# Minibinder variants against acyl carrier protein AcpXL

The target is acyl carrier protein AcpXL from Alphaproteobacteria.

Target sequence: MSSIQDRVIRIIAEQAVLEPSDVTLDSTLEDLGIDSLGLVESIFAIEEAFDISVPFNANEPSESDFDISSVRTIVAGIERLIAEQS

Starting binder sequence: SRPRMIYEAMYIVQVVFLKGKLKELRAEGYTNEEIREILSRLLRENYDELLEIALRIVAEMEANQ

A model of the two together, with the target as the first chain:
Amino acid sequence: MSSIQDRVIRIIAEQAVLEPSDVTLDSTLEDLGIDSLGLVESIFAIEEAFDISVPFNANEPSESDFDISSVRTIVAGIERLIAEQS
Amino acid sequence: SRPRMIYEAMYIVQVVFLKGKLKELRAEGYTNEEIREILSRLLRENYDELLEIALRIVAEMEANQ
């Protein structure tokens, strides 16, 4: 079933130069070899794909609610932002 | 742990910095390949400044505990 999850996974996989099937919900950015630059490029593609704004608050990392610990938490955060900003 | 807090803070600080620069470069019409090279260079050139910011963030978080 095509979903927000599938679209986010494809964007992340493209950035990591992997097939979507190589990306799991438990994958970390470190596992996928995605550094800060790769993440920013992925986020920009996600923002364009879903017409949302992904906030980062450098002063309050624990308060940002956008958890990048894993693909699962990234997908969950994007789903939340889409619901809030639509 | 403090080393993990510093790593996480530095990663976020870099993301904020790069997101601003990426937006500027795309508006100026640079290609994705050009942008990646420029941003990679800017990270290296600004490493110490970004680290200083990350360390201040961690210190503030520790003070609020």

However plausible they look, the structures and binding effects described here are computed predictions, not measurements.

1. Let's talk about Y11D/V13F/V15N. It is predicted to hurt binding severely relative to the starting design, which serves as the reference. On the binder's first helix, Tyr11 rests against target Leu29, Asp35, Ser36, Leu39 and Ile68, while binder Val15 meets target Ser36, Val40 and Phe56. Binder Val13 has no stable contact. The variant cannot be placed reliably, probably because polar side chains suit this largely nonpolar surface poorly, though the mutations are not separated.

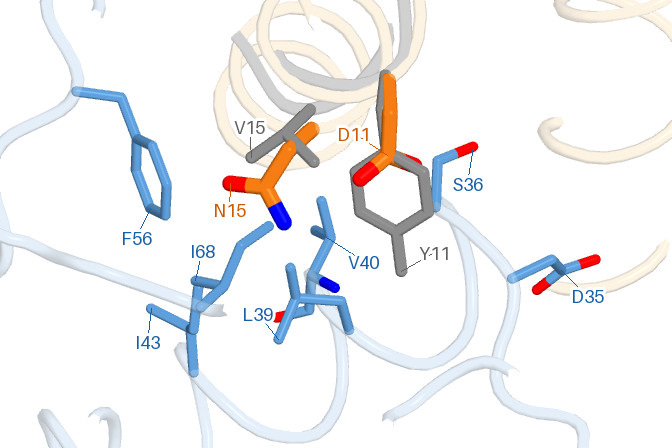
Y11D/V15N overlaid on the earlier pose near target Asp35, Ser36 and Phe56, with old side chains gray, new ones orange and target residues blue. Throughout, dashed lines are the polar contacts of just the one model drawn; the text counts only contacts that most of the models share.

2. Of the two, the reference and the L18F variant, the better predicted binder is the reference. Leu18, on the binder's first helix, lies against target Ser36, Leu37 and Val40. With phenylalanine no convincing pose emerges, which suggests that a rigid ring fits badly here despite being hydrophobic.

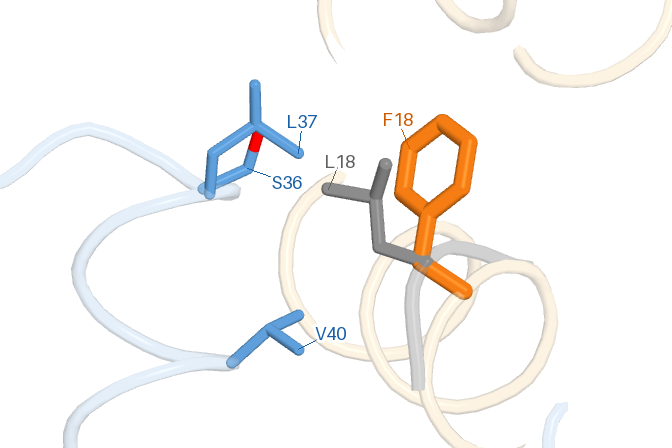
L18F beside target Ser36, Leu37 and Val40.

3. Next the target meets the V15A variant, which is expected to associate less readily than the reference. Alanine removes the branches with which binder Val15 reaches target Ser36, Val40 and Phe56, and the pose becomes uncertain. This version of the binder seems to depend on that nonpolar bulk.

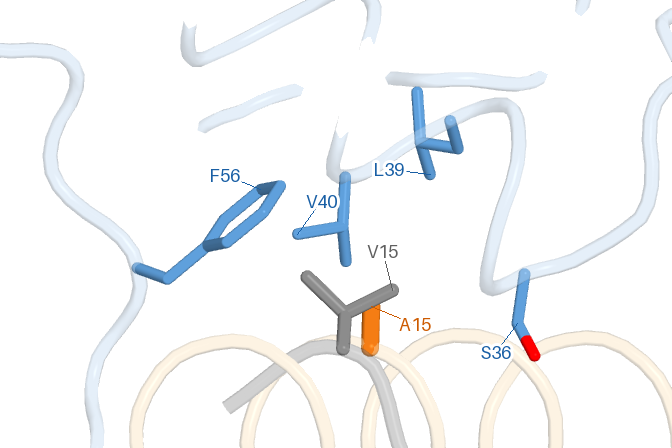
V15A with target Ser36, Leu39, Val40 and Phe56.

4. Let's talk about V15W. It is predicted to help binding greatly. Where valine touches target Ser36, Val40 and Phe56, tryptophan keeps Phe56 and reaches target Leu39, Ile43 and Ile68. The binder's own Leu39 also gains contact with target Val40. The broad indole ring probably buries more of the hydrophobic patch, and V15W joins the reference.

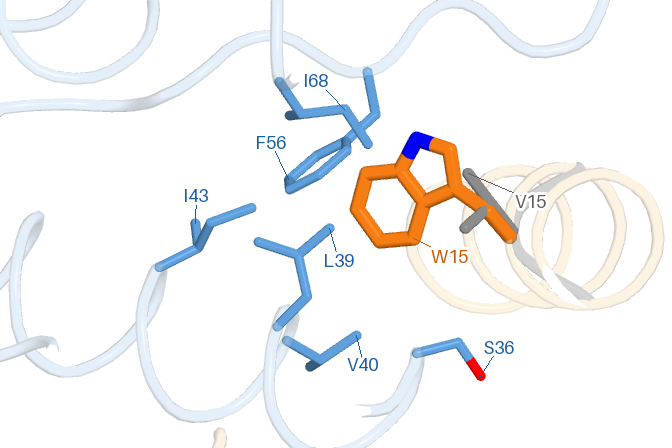
V15W near target Leu39, Ile43, Phe56 and Ile68, with the old binder overlaid on the new pose.

5. Between the reference and the L18K/L39K/S40T variant, the better predicted binder is the reference, by far. In the reference, binder Leu18 touches target Ser36, and on the second helix binder Leu39 meets target Val40 while binder Ser40 grazes target Leu37. The variant has no dependable pose. Burying charges in place of two leucines is a likely cause, but no single mutation can be blamed.

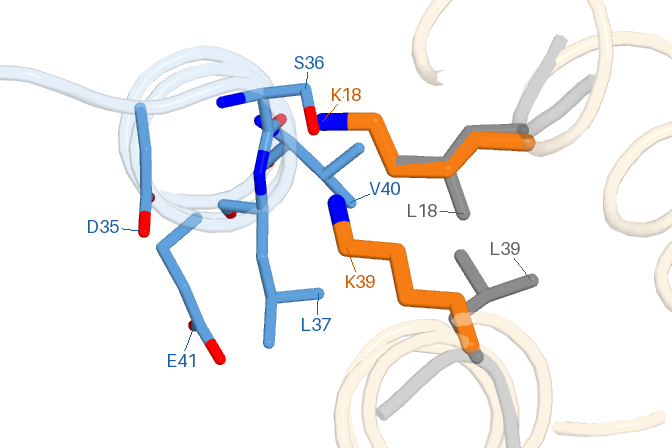
L18K/L39K overlaid on the earlier pose near target Ser36, Leu37 and Val40.

6. Now the target is paired with the W15V/N32R/L43K variant, which is modelled as associating more readily than the reference. On the binder's second helix, Leu43 only brushes target Ser36 and Leu37, whereas Lys43 forms a salt bridge with target Asp35 and a hydrogen bond to Ser36. Binder Arg32 loses the contact that asparagine makes with target Phe44. The pose shifts: the restored Val15 meets target Ser36, Leu39, Val40 and Phe56, and binder Tyr11 and Ile12 pick up target Ile68. Lys43 is an appealing explanation, though it is never tested alone. The new reference is the starting design plus N32R/L43K.

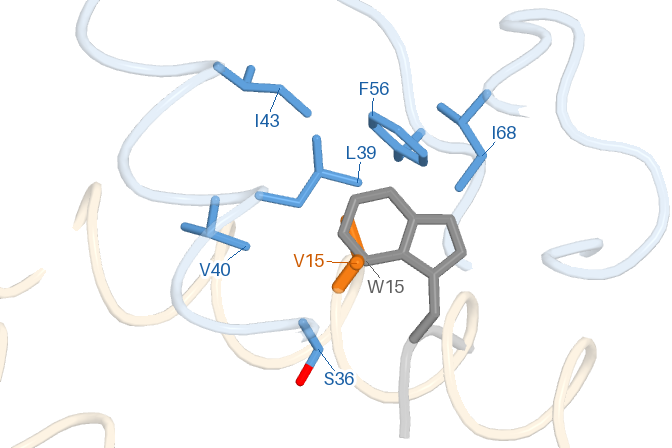
W15V among target Ser36, Leu39, Val40, Ile43, Phe56 and Ile68.

7. Let's talk about V15A/L22A/R26K. It leaves predicted binding about the same, and the reference stays. Of valine's contacts, binder Ala15 keeps only target Phe56. Further along the first helix, Ala22 keeps target Phe44 but loses Val40, and Lys26 gives up arginine's hold on target Phe44 and Glu48. Binder Lys19 gains target Ile43, but the contacts do not explain why so many losses are tolerated.

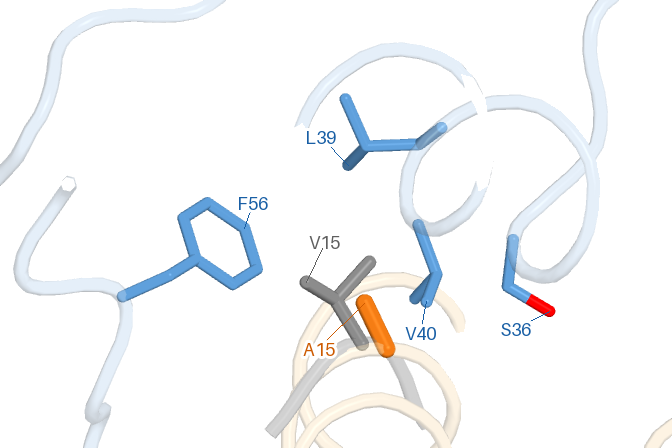
V15A facing target Ser36, Leu39, Val40 and Phe56.

8. Of the reference and the Y11F variant, neither is predicted to bind better, so tyrosine stays. Phenylalanine preserves the contacts with target Leu29, Asp35, Ser36, Leu39 and Ile68 but loses the hydrogen bonds to the backbone of target Ile34 and Asp35. The ring therefore appears to matter more than its hydroxyl.

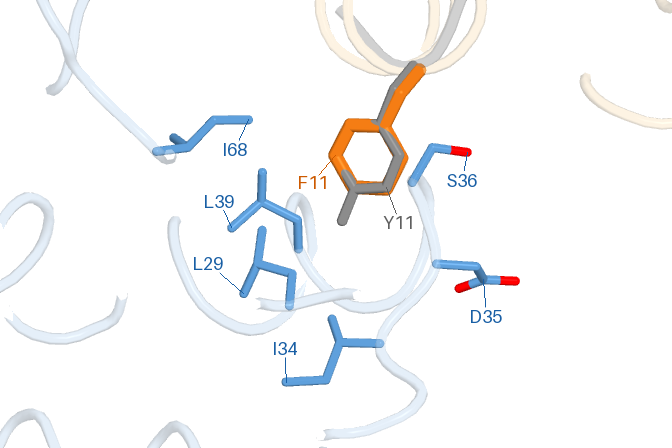
Y11F with target Leu29, Ile34, Asp35, Ser36, Leu39 and Ile68.

9. Here the target meets the V15A/L22A/I57R variant, which is expected to associate about as readily as the reference. The alanines again retain only target Phe56 and Phe44, respectively, and Arg57 on the binder's second helix loses isoleucine's contact with target Pro61. New contacts from binder Tyr7 to target Glu30 and binder Lys19 to target Ile43 may compensate. The variant is not kept, but comparison with variant 3 suggests that the cost of Ala15 depends on the rest of the binder.

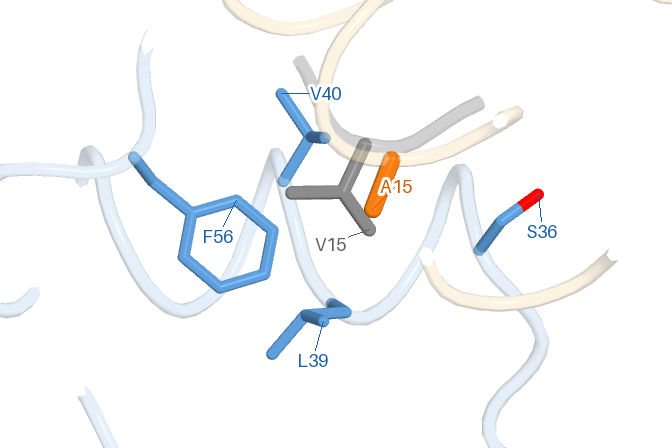
V15A beside target Ser36, Leu39, Val40 and Phe56.

10. Let's talk about L39F. It is predicted to hurt binding badly. Binder residue 39 still touches target Leu37, but binder Gln14 no longer nestles against target Ser36, binder Leu18 loses target Val40, and binder Arg26 loses its salt bridge to target Glu48. Gains elsewhere, including a salt bridge from binder Arg32 to target Glu41, do not make up for this. The larger ring may push its neighbours out of position.

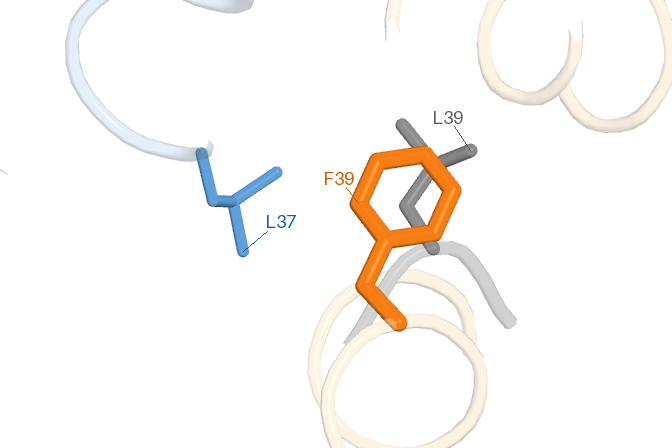
L39F next to target Leu37.

11. Of the two, the reference and the K23D variant, the better predicted binder is the variant. Lys23 on the binder's first helix has no lasting contact, while Asp23 sits near target Glu47, a pairing that should be repulsive. However, binder Arg26 gains a salt bridge to that glutamate, and binder Lys19 and Arg32 reach target Ile43 and Phe44, respectively. Binder Tyr11, Val15 and Ile57 lose some nonpolar contact. The benefit may be indirect, with aspartate helping to position the nearby positive side chains. K23D is carried forward.

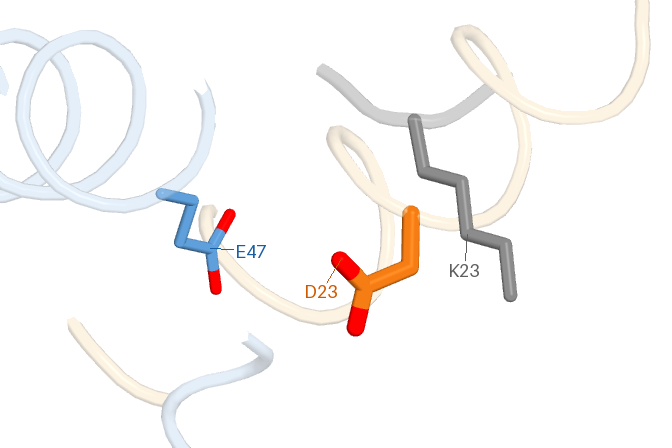
K23D next to target Glu47.

12. The target's next partner is the I12M variant, which is predicted to associate about as readily as the reference. On the binder's first helix, methionine trades isoleucine's contact with target Pro61 for target Phe56 and Ile68, while binder Ile57 regains Pro61. This looks like an even exchange of nonpolar contacts, and isoleucine stays.

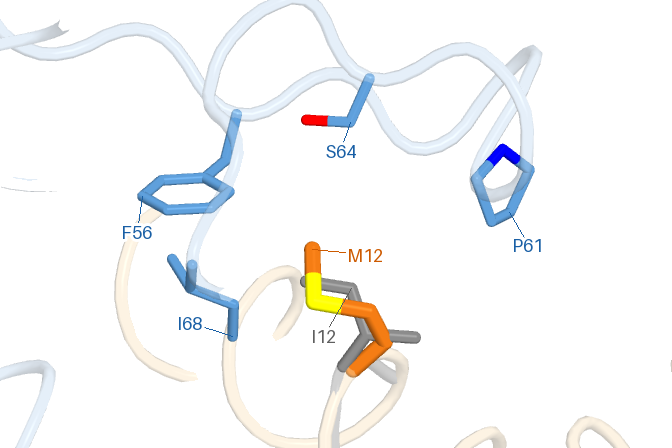
I12M with target Phe56, Pro61, Ser64 and Ile68.

13. Let's talk about R4N. It makes no appreciable difference to predicted binding and is not kept. Arg4, early in the binder's first helix, forms a salt bridge with target Glu30, whereas asparagine finds no steady partner. An ion pair at the rim may be worth little because water competes for both charges.

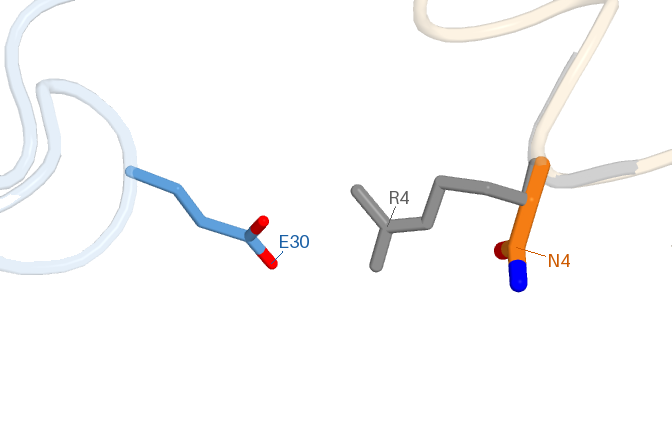
R4N next to target Glu30.

14. Between the reference and the L18M/D23I/R36K variant, the stronger modelled binder is the reference. Binder Met18 keeps leucine's contacts with target Ser36, Leu37 and Val40. Binder Ile23 removes the like charge near target Glu47, but binder Arg26 loses its salt bridge there. On the second helix, binder Lys36 touches target Glu41 without arginine's salt bridge. The lost ion pairs could explain the decline, although the individual effects are unresolved.

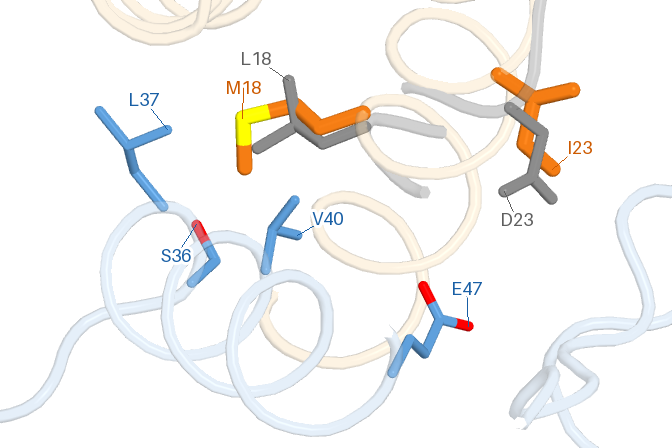
L18M/D23I with target Ser36, Leu37, Val40 and Glu47.

15. Now the target meets the R32F variant, which is expected to associate about as readily as the reference. Binder Arg32 leans on target Phe44, and phenylalanine touches both that ring and target Glu41. Binder Ile35 meanwhile loses Phe44, so one contact may simply replace another. Arginine stays.

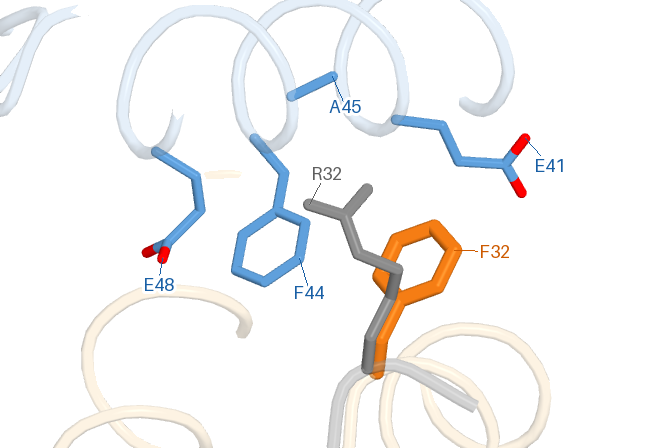
R32F with target Glu41, Phe44, Ala45 and Glu48.

16. Let's talk about K19Q/L22M/L39R. It is predicted to weaken binding sharply. Lys19, on the binder's first helix, lies along target Ile43, Val54 and Phe56, forms a salt bridge with target Glu47 and donates a hydrogen bond to the Val54 backbone. Binder Leu22 covers target Val40 and Phe44, and binder Leu39 covers target Leu37. The variant yields no reliable pose, perhaps because it removes a well-paired charge and introduces another against a nonpolar surface.

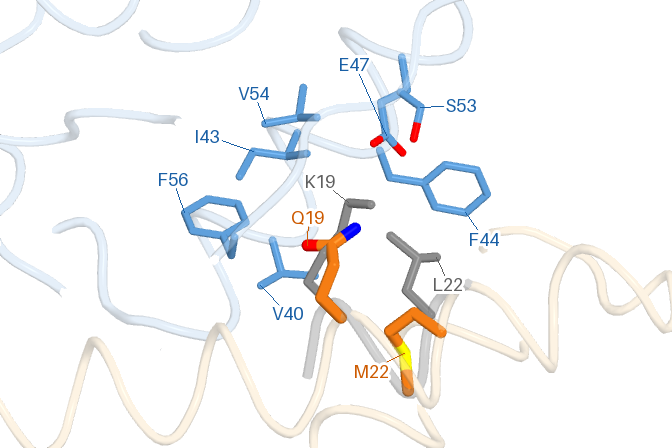
K19Q/L22M overlaid on the earlier pose near target Val40, Phe44, Glu47 and Val54.

17. Of the reference and the K19W/R26M/L39Y variant, the reference is by far the better predicted binder. The mutations remove the positive charges that pair with target Glu47 and Glu48 and put a ring where leucine meets target Leu37. The new contacts are unknown because the pose is uncertain. Variant 10 makes binder Tyr39 a suspect, but the missing charges may also contribute.

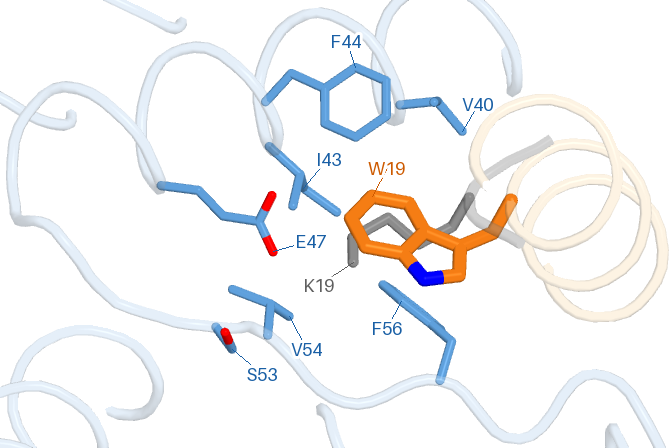
K19W with target Ile43, Glu47, Val54 and Phe56.

18. The target is then paired with the L18R/R26A/R32Y variant, which is predicted to associate far less readily than the reference. Binder Arg18 brings a charge to the position facing target Leu37 and Val40, binder Ala26 cannot pair with target Glu47 or Glu48, and tyrosine replaces binder Arg32 beside target Phe44. No trustworthy pose results. Since other substitutions at 26 and 32 are tolerated in variants 7 and 15, Arg18 is a plausible but unproven cause.

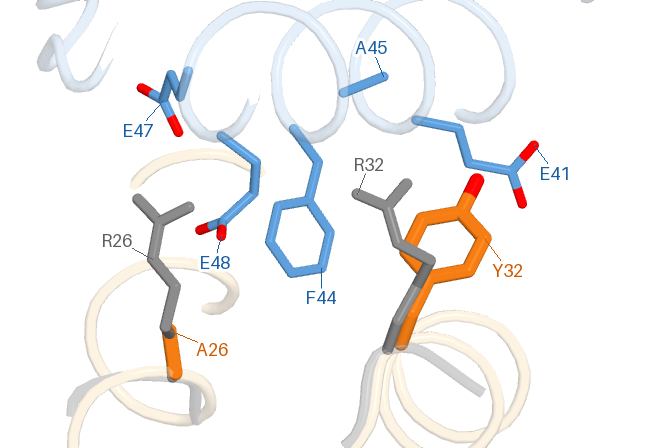
R26A/R32Y overlaid on the earlier pose near target Glu41, Phe44, Glu47 and Glu48.

The best design overall is variant 11, which carries K23D/N32R/L43K. It has a confidently modelled interface and is predicted to bind far better than the starting design.

Final binder sequence: SRPRMIYEAMYIVQVVFLKGKLDELRAEGYTREEIREILSRLKRENYDELLEIALRIVAEMEANQ

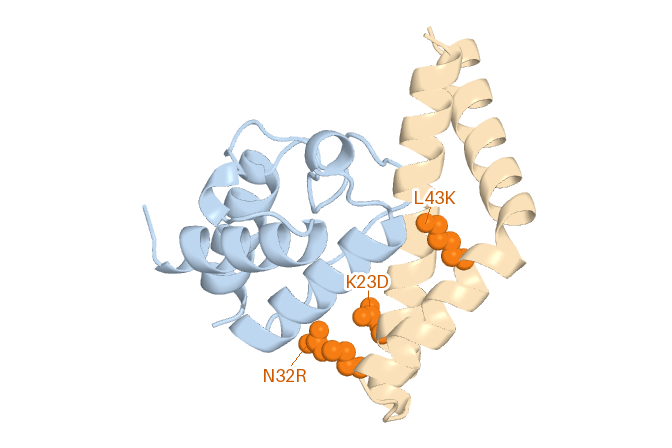
The whole final complex, with the target pale blue, the binder pale orange and side chains that differ from the start as orange spheres.

The predictions favor a hydrophobic binder face built on positions 11, 15, 18 and 39. Position 11 suits an aromatic ring, either tyrosine or phenylalanine. Leucine is preferred at 18 and 39, around target Leu37 and Val40: phenylalanine alone lowers predicted binding at either, and every combination that puts a charge there fares far worse. Position 15 suits a nonpolar side chain facing target Phe56. Valine serves in the best design, while tryptophan gives a large predicted gain in the starting design and is untested with the later mutations. Alanine at 15 is tolerated only in some settings, and making both 11 and 15 small and polar is best avoided.

Around that face, the predictions favor positive side chains opposite the target's acids: binder Lys19 with Glu47, Arg36 with Glu41 and Lys43 with Asp35, although none is tested in isolation. Binder Arg26 pairs with target Glu47 and Glu48 in the best design, and the neighbouring binder Asp23 is favored despite its charge, possibly through that network. Binder positions 4, 12, 22, 32 and 57 each accept at least one substitution with little predicted change, so they appear to offer the most freedom.